# Fitting a nanobody to an ester cyclase

How does a binder grip a surface where oily side chains lie among polar and charged ones? Burying the first is favorable, but burying the others without partners is costly. Our site, on an ester cyclase from Natrialbaceae, posed that problem across helices, loops and a strand. Every structure and binding outcome here was computed, and none was measured in an assay.

Target sequence: MITTPEENKEIVRKFPEEVISEQNIDLIDEIATEDVIDHHDTFGKTQGREALKETTEYLYEAFSGPSATVKDVVAESNRVAIRWSSRGIHEGEFMGFEPTGKAYVIEVTMFARMKDGKIAERWVLSDTLGMLQQFGVIEQPNS

Starting nanobody: DVQLQASGGGSVQAGGSLRLSCVASQNISQFFIIGWYRQVPGSQRERVALIIDGEPFYAGSVEGRFTISRDNAKNSIYLQMNNLKPEDSAVYYCRAIGLRQYWGQGTQVTVSS

Numbering runs sequentially along each chain, without an antibody scheme. Substitutions were always in the binder, and each variant was compared with the parent sequence, the best design up to that point.

## 1. Positions 52 and 57

We began with valine in place of both Ile52 and Phe57, and the prediction suggested far poorer binding. Both CDR2 residues had rested on target Leu129 and Ile138, with Phe57 also reaching target Glu139, Gln140 and Pro141. Shrinking both may have removed too much nonpolar surface, and no reliable complex emerged.

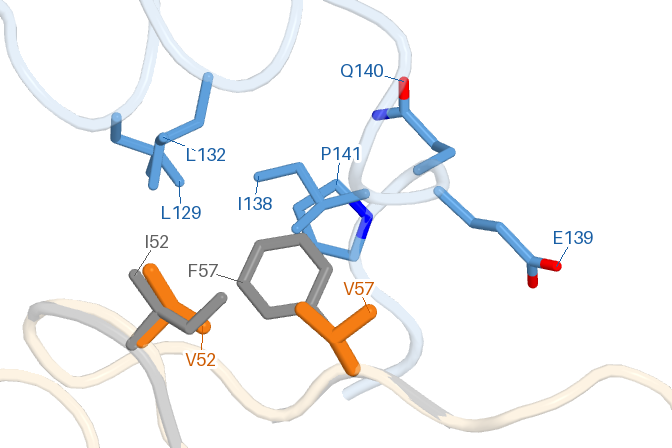
Valines at 52 and 57 on the parent's pose near target Leu129 and Ile138, with old side chains gray, new ones orange and target residues blue. The close-ups each come from a single predicted structure, whose polar contacts are dashed; only those that persist from model to model count as bonds in the text.

## 2. Positions 32 and 95

For glutamine in place of Phe32 and histidine in place of Arg95, the predicted outcome was a large loss. Phe32, in CDR1, had lain against target Thr42, Met95 and Thr128, while Arg95 only grazed target Gly96. The variant found no convincing pose, perhaps because an amide replaced the ring poorly.

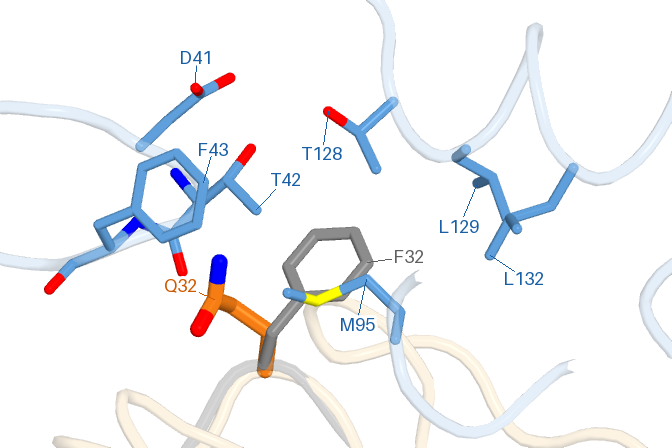
Glutamine at 32 on the parent's pose, near target Thr42, Met95 and Thr128.

## 3. Positions 32 and 59

Swapping in tryptophan in place of Phe32 and glutamine in place of Ala59 gave a much weaker predicted binder, with no dependable placement. Ala59 had made no lasting contact, so suspicion fell on the bulky indole crowding the space beside target Met95.

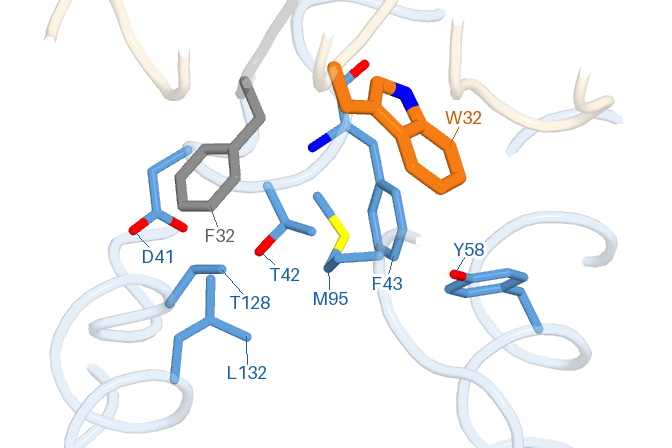
Tryptophan at 32 near target Thr42, Met95 and Thr128.

## 4. Positions 57, 58 and 99

Lysine in place of Phe57, aspartate in place of Tyr58 and valine in place of Leu99 were computed to bind far worse than the parent sequence. No trustworthy pose remained. Binder Tyr58 had made no steady contact and Leu99 only brushed target Phe43 and Thr55, making the exchange of ring for charge at 57 the likeliest cause.

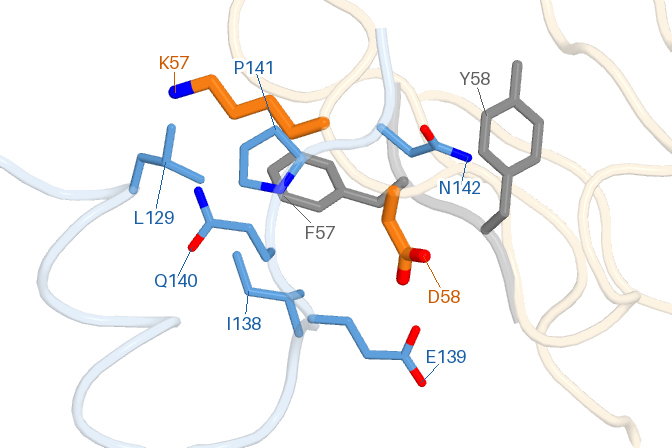
Lysine at 57 and aspartate at 58 on the parent's pose, near target Ile138 and Pro141.

## 5. Positions 32 and 52

Methionine in place of Phe32 and valine in place of Ile52 left the predicted hold about as it was, so the parent stayed. Both kept their predecessors' contacts, flexible methionine apparently standing in for the ring. Since valine was tolerated here, losing Phe57 became the likelier problem in variant 1.

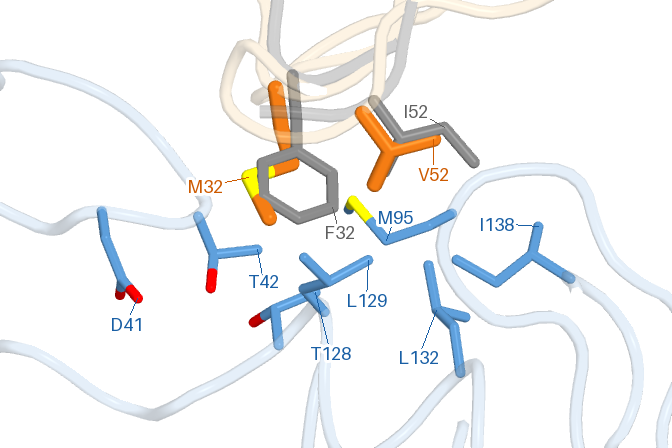
Methionine at 32 and valine at 52 near target Met95, Leu129 and Ile138.

## 6. Positions 32 and 101

The variant with histidine in place of Phe32 and proline in place of Gln101 was predicted to lower affinity sharply, and its pose was uncertain. Histidine brought a smaller, more polar ring, while proline could not donate the hydrogen bond that Gln101, in CDR3, had given target Glu93. Either could have mattered.

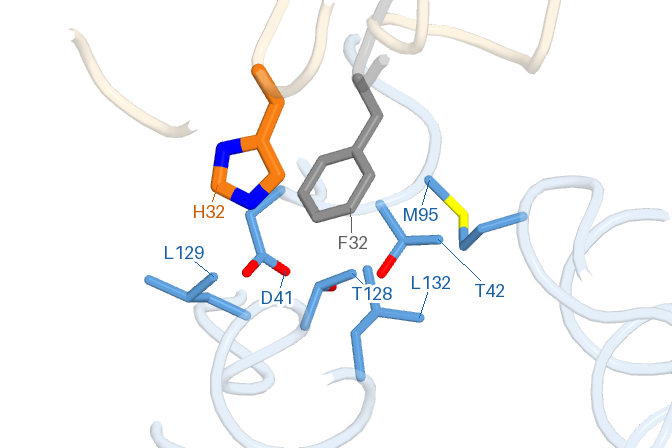
Histidine at 32 near target Thr42, Met95 and Thr128.

## 7. Positions 52, 56 and 101

With methionine in place of Ile52, leucine in place of Pro56 and asparagine in place of Gln101, modelling suggested much poorer binding. Met52 added target Phe97 to its contacts, and packing grew elsewhere too. But position 56 lost its light touch on target Pro141, and the shorter Asn101 lost the hydrogen bond to target Glu93, possibly the greater cost.

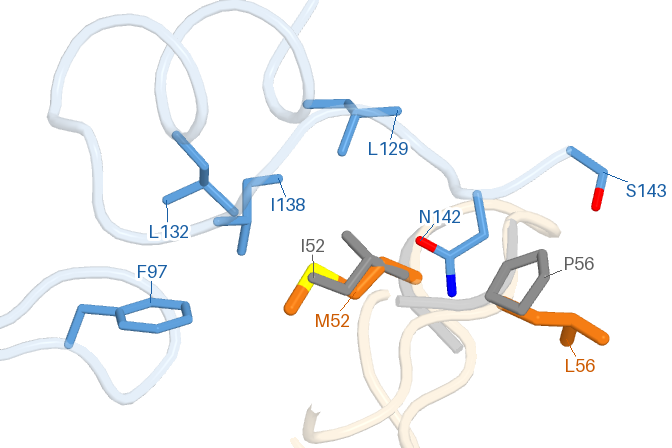
Methionine at 52 and leucine at 56, with target Phe97, Leu129 and Ile138.

## 8. Positions 57, 95 and 101

For methionine in place of Phe57, threonine in place of Arg95 and tryptophan in place of Gln101, the computed result was a heavy loss, without a credible complex. The ring beside target Ile138 and the amide bonded to target Glu93 disappeared together, so blame could not be assigned.

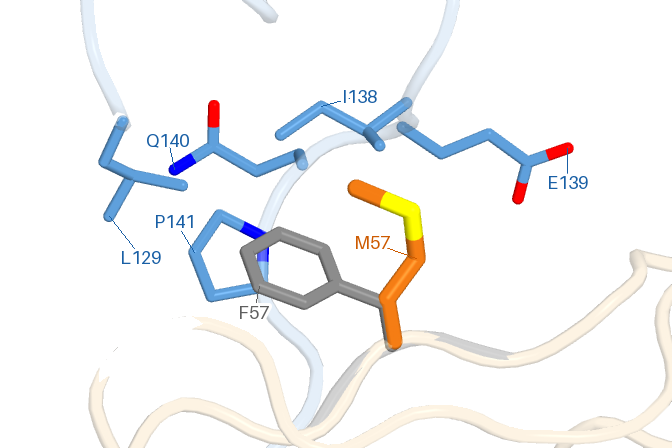
Methionine at 57 on the parent's pose, near target Leu129, Ile138 and Pro141.

## 9. Positions 97 and 98

Introducing methionine in place of Ile97 and alanine in place of Gly98 gave a roughly equal predicted binder, and the parent was retained. Met97 still leaned on target Met95, Ala98 met target Phe43, and Leu99 reached target Tyr58. Framework Arg47 left target Phe97, perhaps offsetting those additions.

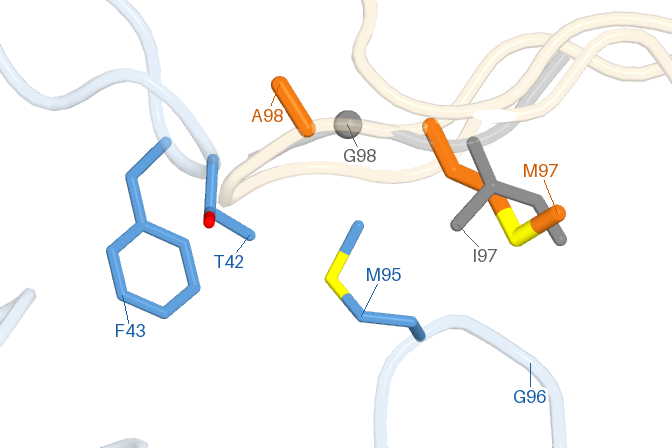
Methionine at 97 and alanine at 98 near target Phe43 and Met95.

## 10. Positions 32 and 33

Leucine in place of Phe32 and threonine in place of Ile33 came out far worse in predicted binding, with no settled pose. Both original residues had covered target Met95, and a smaller branched chain beside a polar one plausibly sheltered it less well.

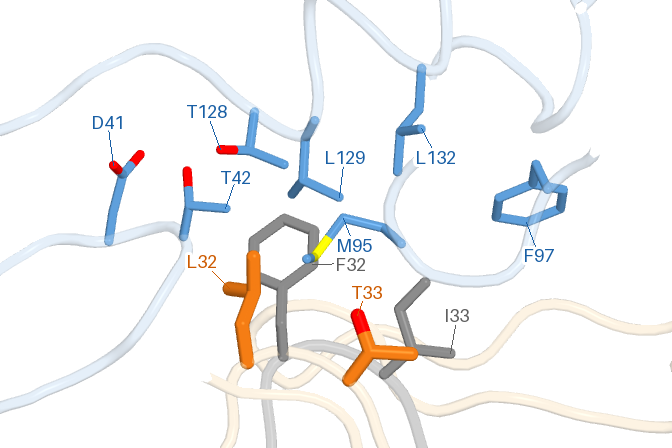
Leucine at 32 and threonine at 33 near target Met95 and Phe97.

## 11. Positions 57 and 97

Tyrosine in place of Phe57 and valine in place of Ile97 left the modelled hold far looser and the pose unresolved. These were conservative substitutions, yet the added hydroxyl may have fitted badly near target Ile138, or valine may have fallen short of target Met95.

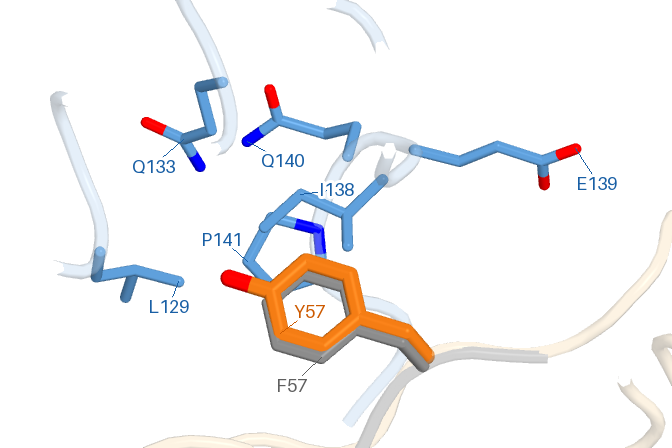
Tyrosine at 57 on the parent's pose, near target Leu129, Ile138 and Pro141.

## 12. Positions 34 and 53

The variant with valine in place of Ile34 and serine in place of Asp53 was predicted to enhance affinity, and became the parent sequence. Neither position steadily touched the target before or after. Leu99 gained target Tyr58 and Arg47 lost target Phe97, but that had also happened in variant 9, so the contacts did not explain the gain.

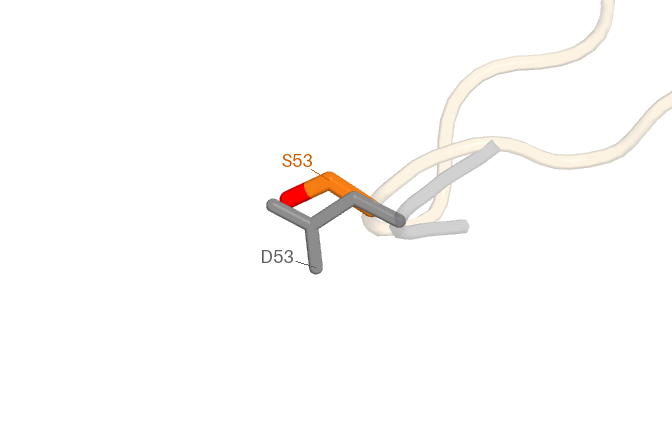
Serine at 53, with no target residue close enough to draw.

## 13. Positions 52 and 98

For methionine in place of Ile52 and leucine in place of Gly98, the calculation suggested far poorer binding and gave no reliable pose. Ile52 had by now nestled against target Leu129, Leu132 and Ile138, while Gly98 skimmed target Tyr58 and Met95. Either replacement may have needed more room.

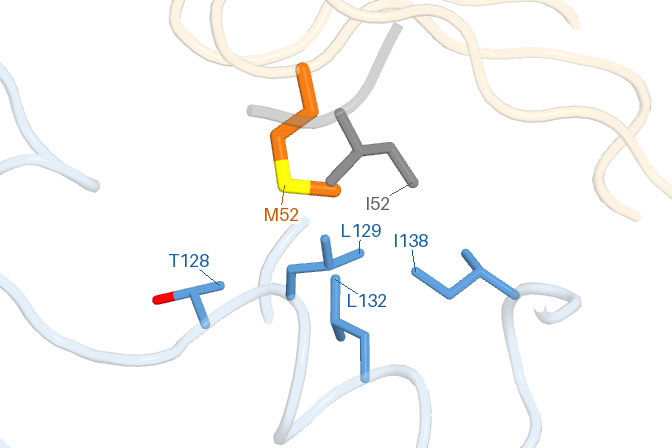
Methionine at 52 near target Leu129, Leu132 and Ile138.

## 14. Positions 30 and 97

With histidine in place of Gln30 and tyrosine in place of Ile97, the predicted outcome was a large loss. Position 30 stayed peripheral. Tyr97 kept target Met95 and hydrogen-bonded to target Tyr58, Glu93 and the Gly96 backbone. However, Gln101 lost its own bond to that glutamate, which the new bonds apparently did not repay.

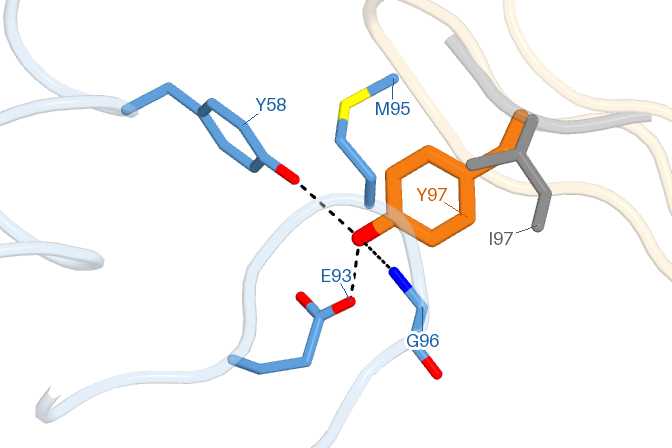
Tyrosine at 97 among target Tyr58, Glu93, Met95 and Gly96.

## 15. Positions 52, 97 and 99

Swapping in tyrosine in place of Ile52, valine in place of Ile97 and tyrosine in place of Leu99 made a much weaker predicted binder, lacking a convincing pose. Leu99 had fitted against target Phe43, Glu54, Thr55 and Tyr58. Rigid rings may have overfilled that spot or the one at 52, though Val97 was again a suspect.

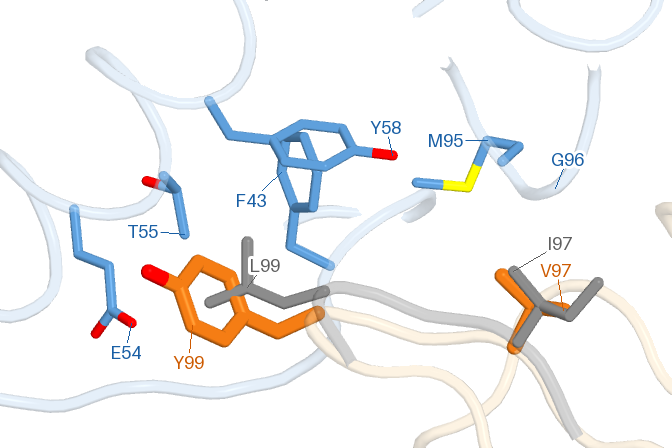
Tyrosine at 99 and valine at 97 on the parent's pose, near target Phe43, Tyr58 and Met95.

## 16. Positions 52 and 99

Valine in place of Ile52 and methionine in place of Leu99 were computed to bind better, and both were carried forward. Val52 gave up target Leu132 but kept Leu129 and Ile138, while Met99 retained leucine's partners. Binder Ser53 and Glu55 settled onto target Leu129, and Ile97 onto target Gly96. A smaller side chain and a more flexible one may have let the loops sit closer.

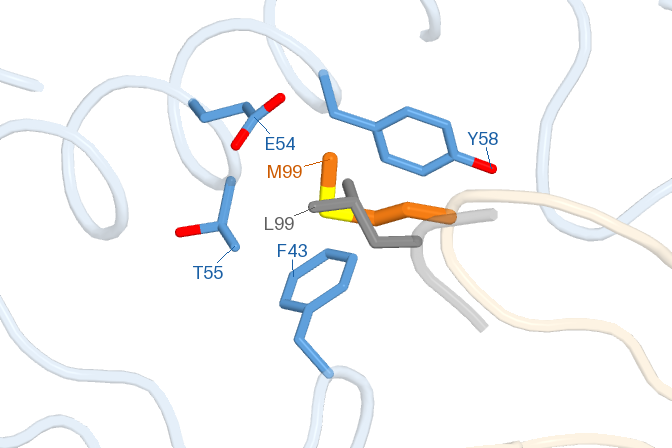
Methionine at 99 near target Phe43, Glu54, Thr55 and Tyr58.

## 17. Positions 30, 32 and 53

Arginine in place of Gln30, tyrosine in place of Phe32 and glycine in place of Ser53 tightened the predicted hold, giving a new parent sequence. Arg30 only grazed the target, and Gly53 gave up serine's contact with target Leu129. Tyr32 preserved the ring's packing and added a hydrogen bond to that leucine's backbone, an attractive explanation, though never tested alone.

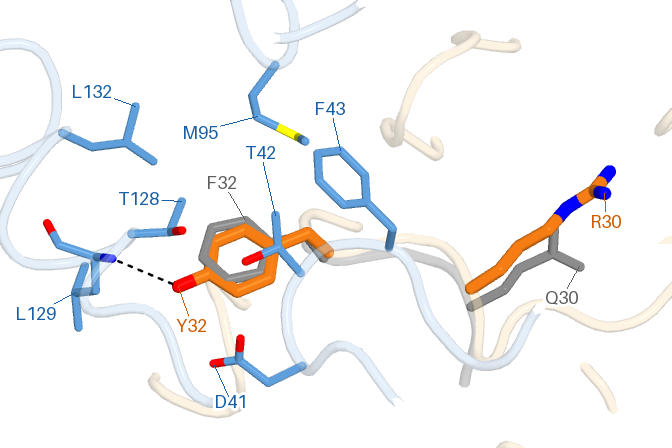
Tyrosine at 32 and arginine at 30, with target Thr42, Met95, Thr128 and Leu129.

## 18. Positions 52 and 101

The variant with leucine in place of Val52 and asparagine in place of Gln101 was predicted to lower affinity greatly. Leu52 reached target Leu132, but Asn101 again failed to hydrogen-bond to target Glu93. Arg47 also lost a hydrogen bond to the target's Val137 backbone, and Glu55 left target Leu129, suggesting a wider disturbance.

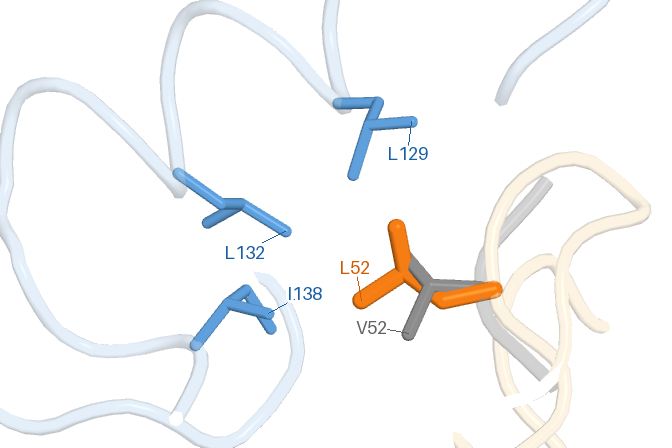
Leucine at 52 near target Leu129, Leu132 and Ile138.

## What this target wants

The best design was variant 17, which combined Arg30, Tyr32, Val34, Val52, Gly53 and Met99. It was predicted to bind far better than the start, with a confidently modelled interface.

Final nanobody: DVQLQASGGGSVQAGGSLRLSCVASQNISRFYIVGWYRQVPGSQRERVALIVGGEPFYAGSVEGRFTISRDNAKNSIYLQMNNLKPEDSAVYYCRAIGMRQYWGQGTQVTVSS

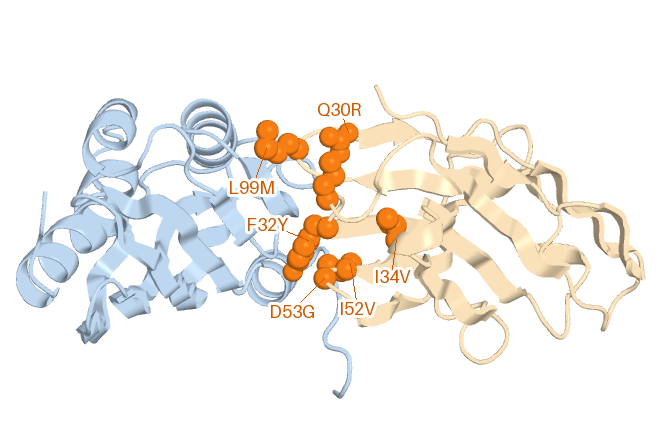
The final complex, with the target pale blue, the binder pale orange and side chains that differ from the start as orange spheres.

Because substitutions always came in groups, each preference remains an inference. The predictions favored well-fitted nonpolar packing: Phe57 and a compact Val52 on target Leu129 and Ile138, Ile97 on target Met95, and a flexible Met99 against target Phe43, Glu54, Thr55 and Tyr58. At 32 they favored tyrosine, which covered target Thr42, Met95 and Thr128 while bonding to the target's backbone. Gln101 supplied an amide long enough to reach target Glu93, and Arg47 bonded to the target's Val137 backbone.

They disfavored every variant that replaced Phe57 or Gln101, put methionine, leucine or tyrosine at 52, put valine or tyrosine at 97 or 99, or put glutamine, histidine, leucine or tryptophan at 32. Above all, they favored keeping the hydrogen bond from Gln101 to target Glu93 over adding contacts at its expense.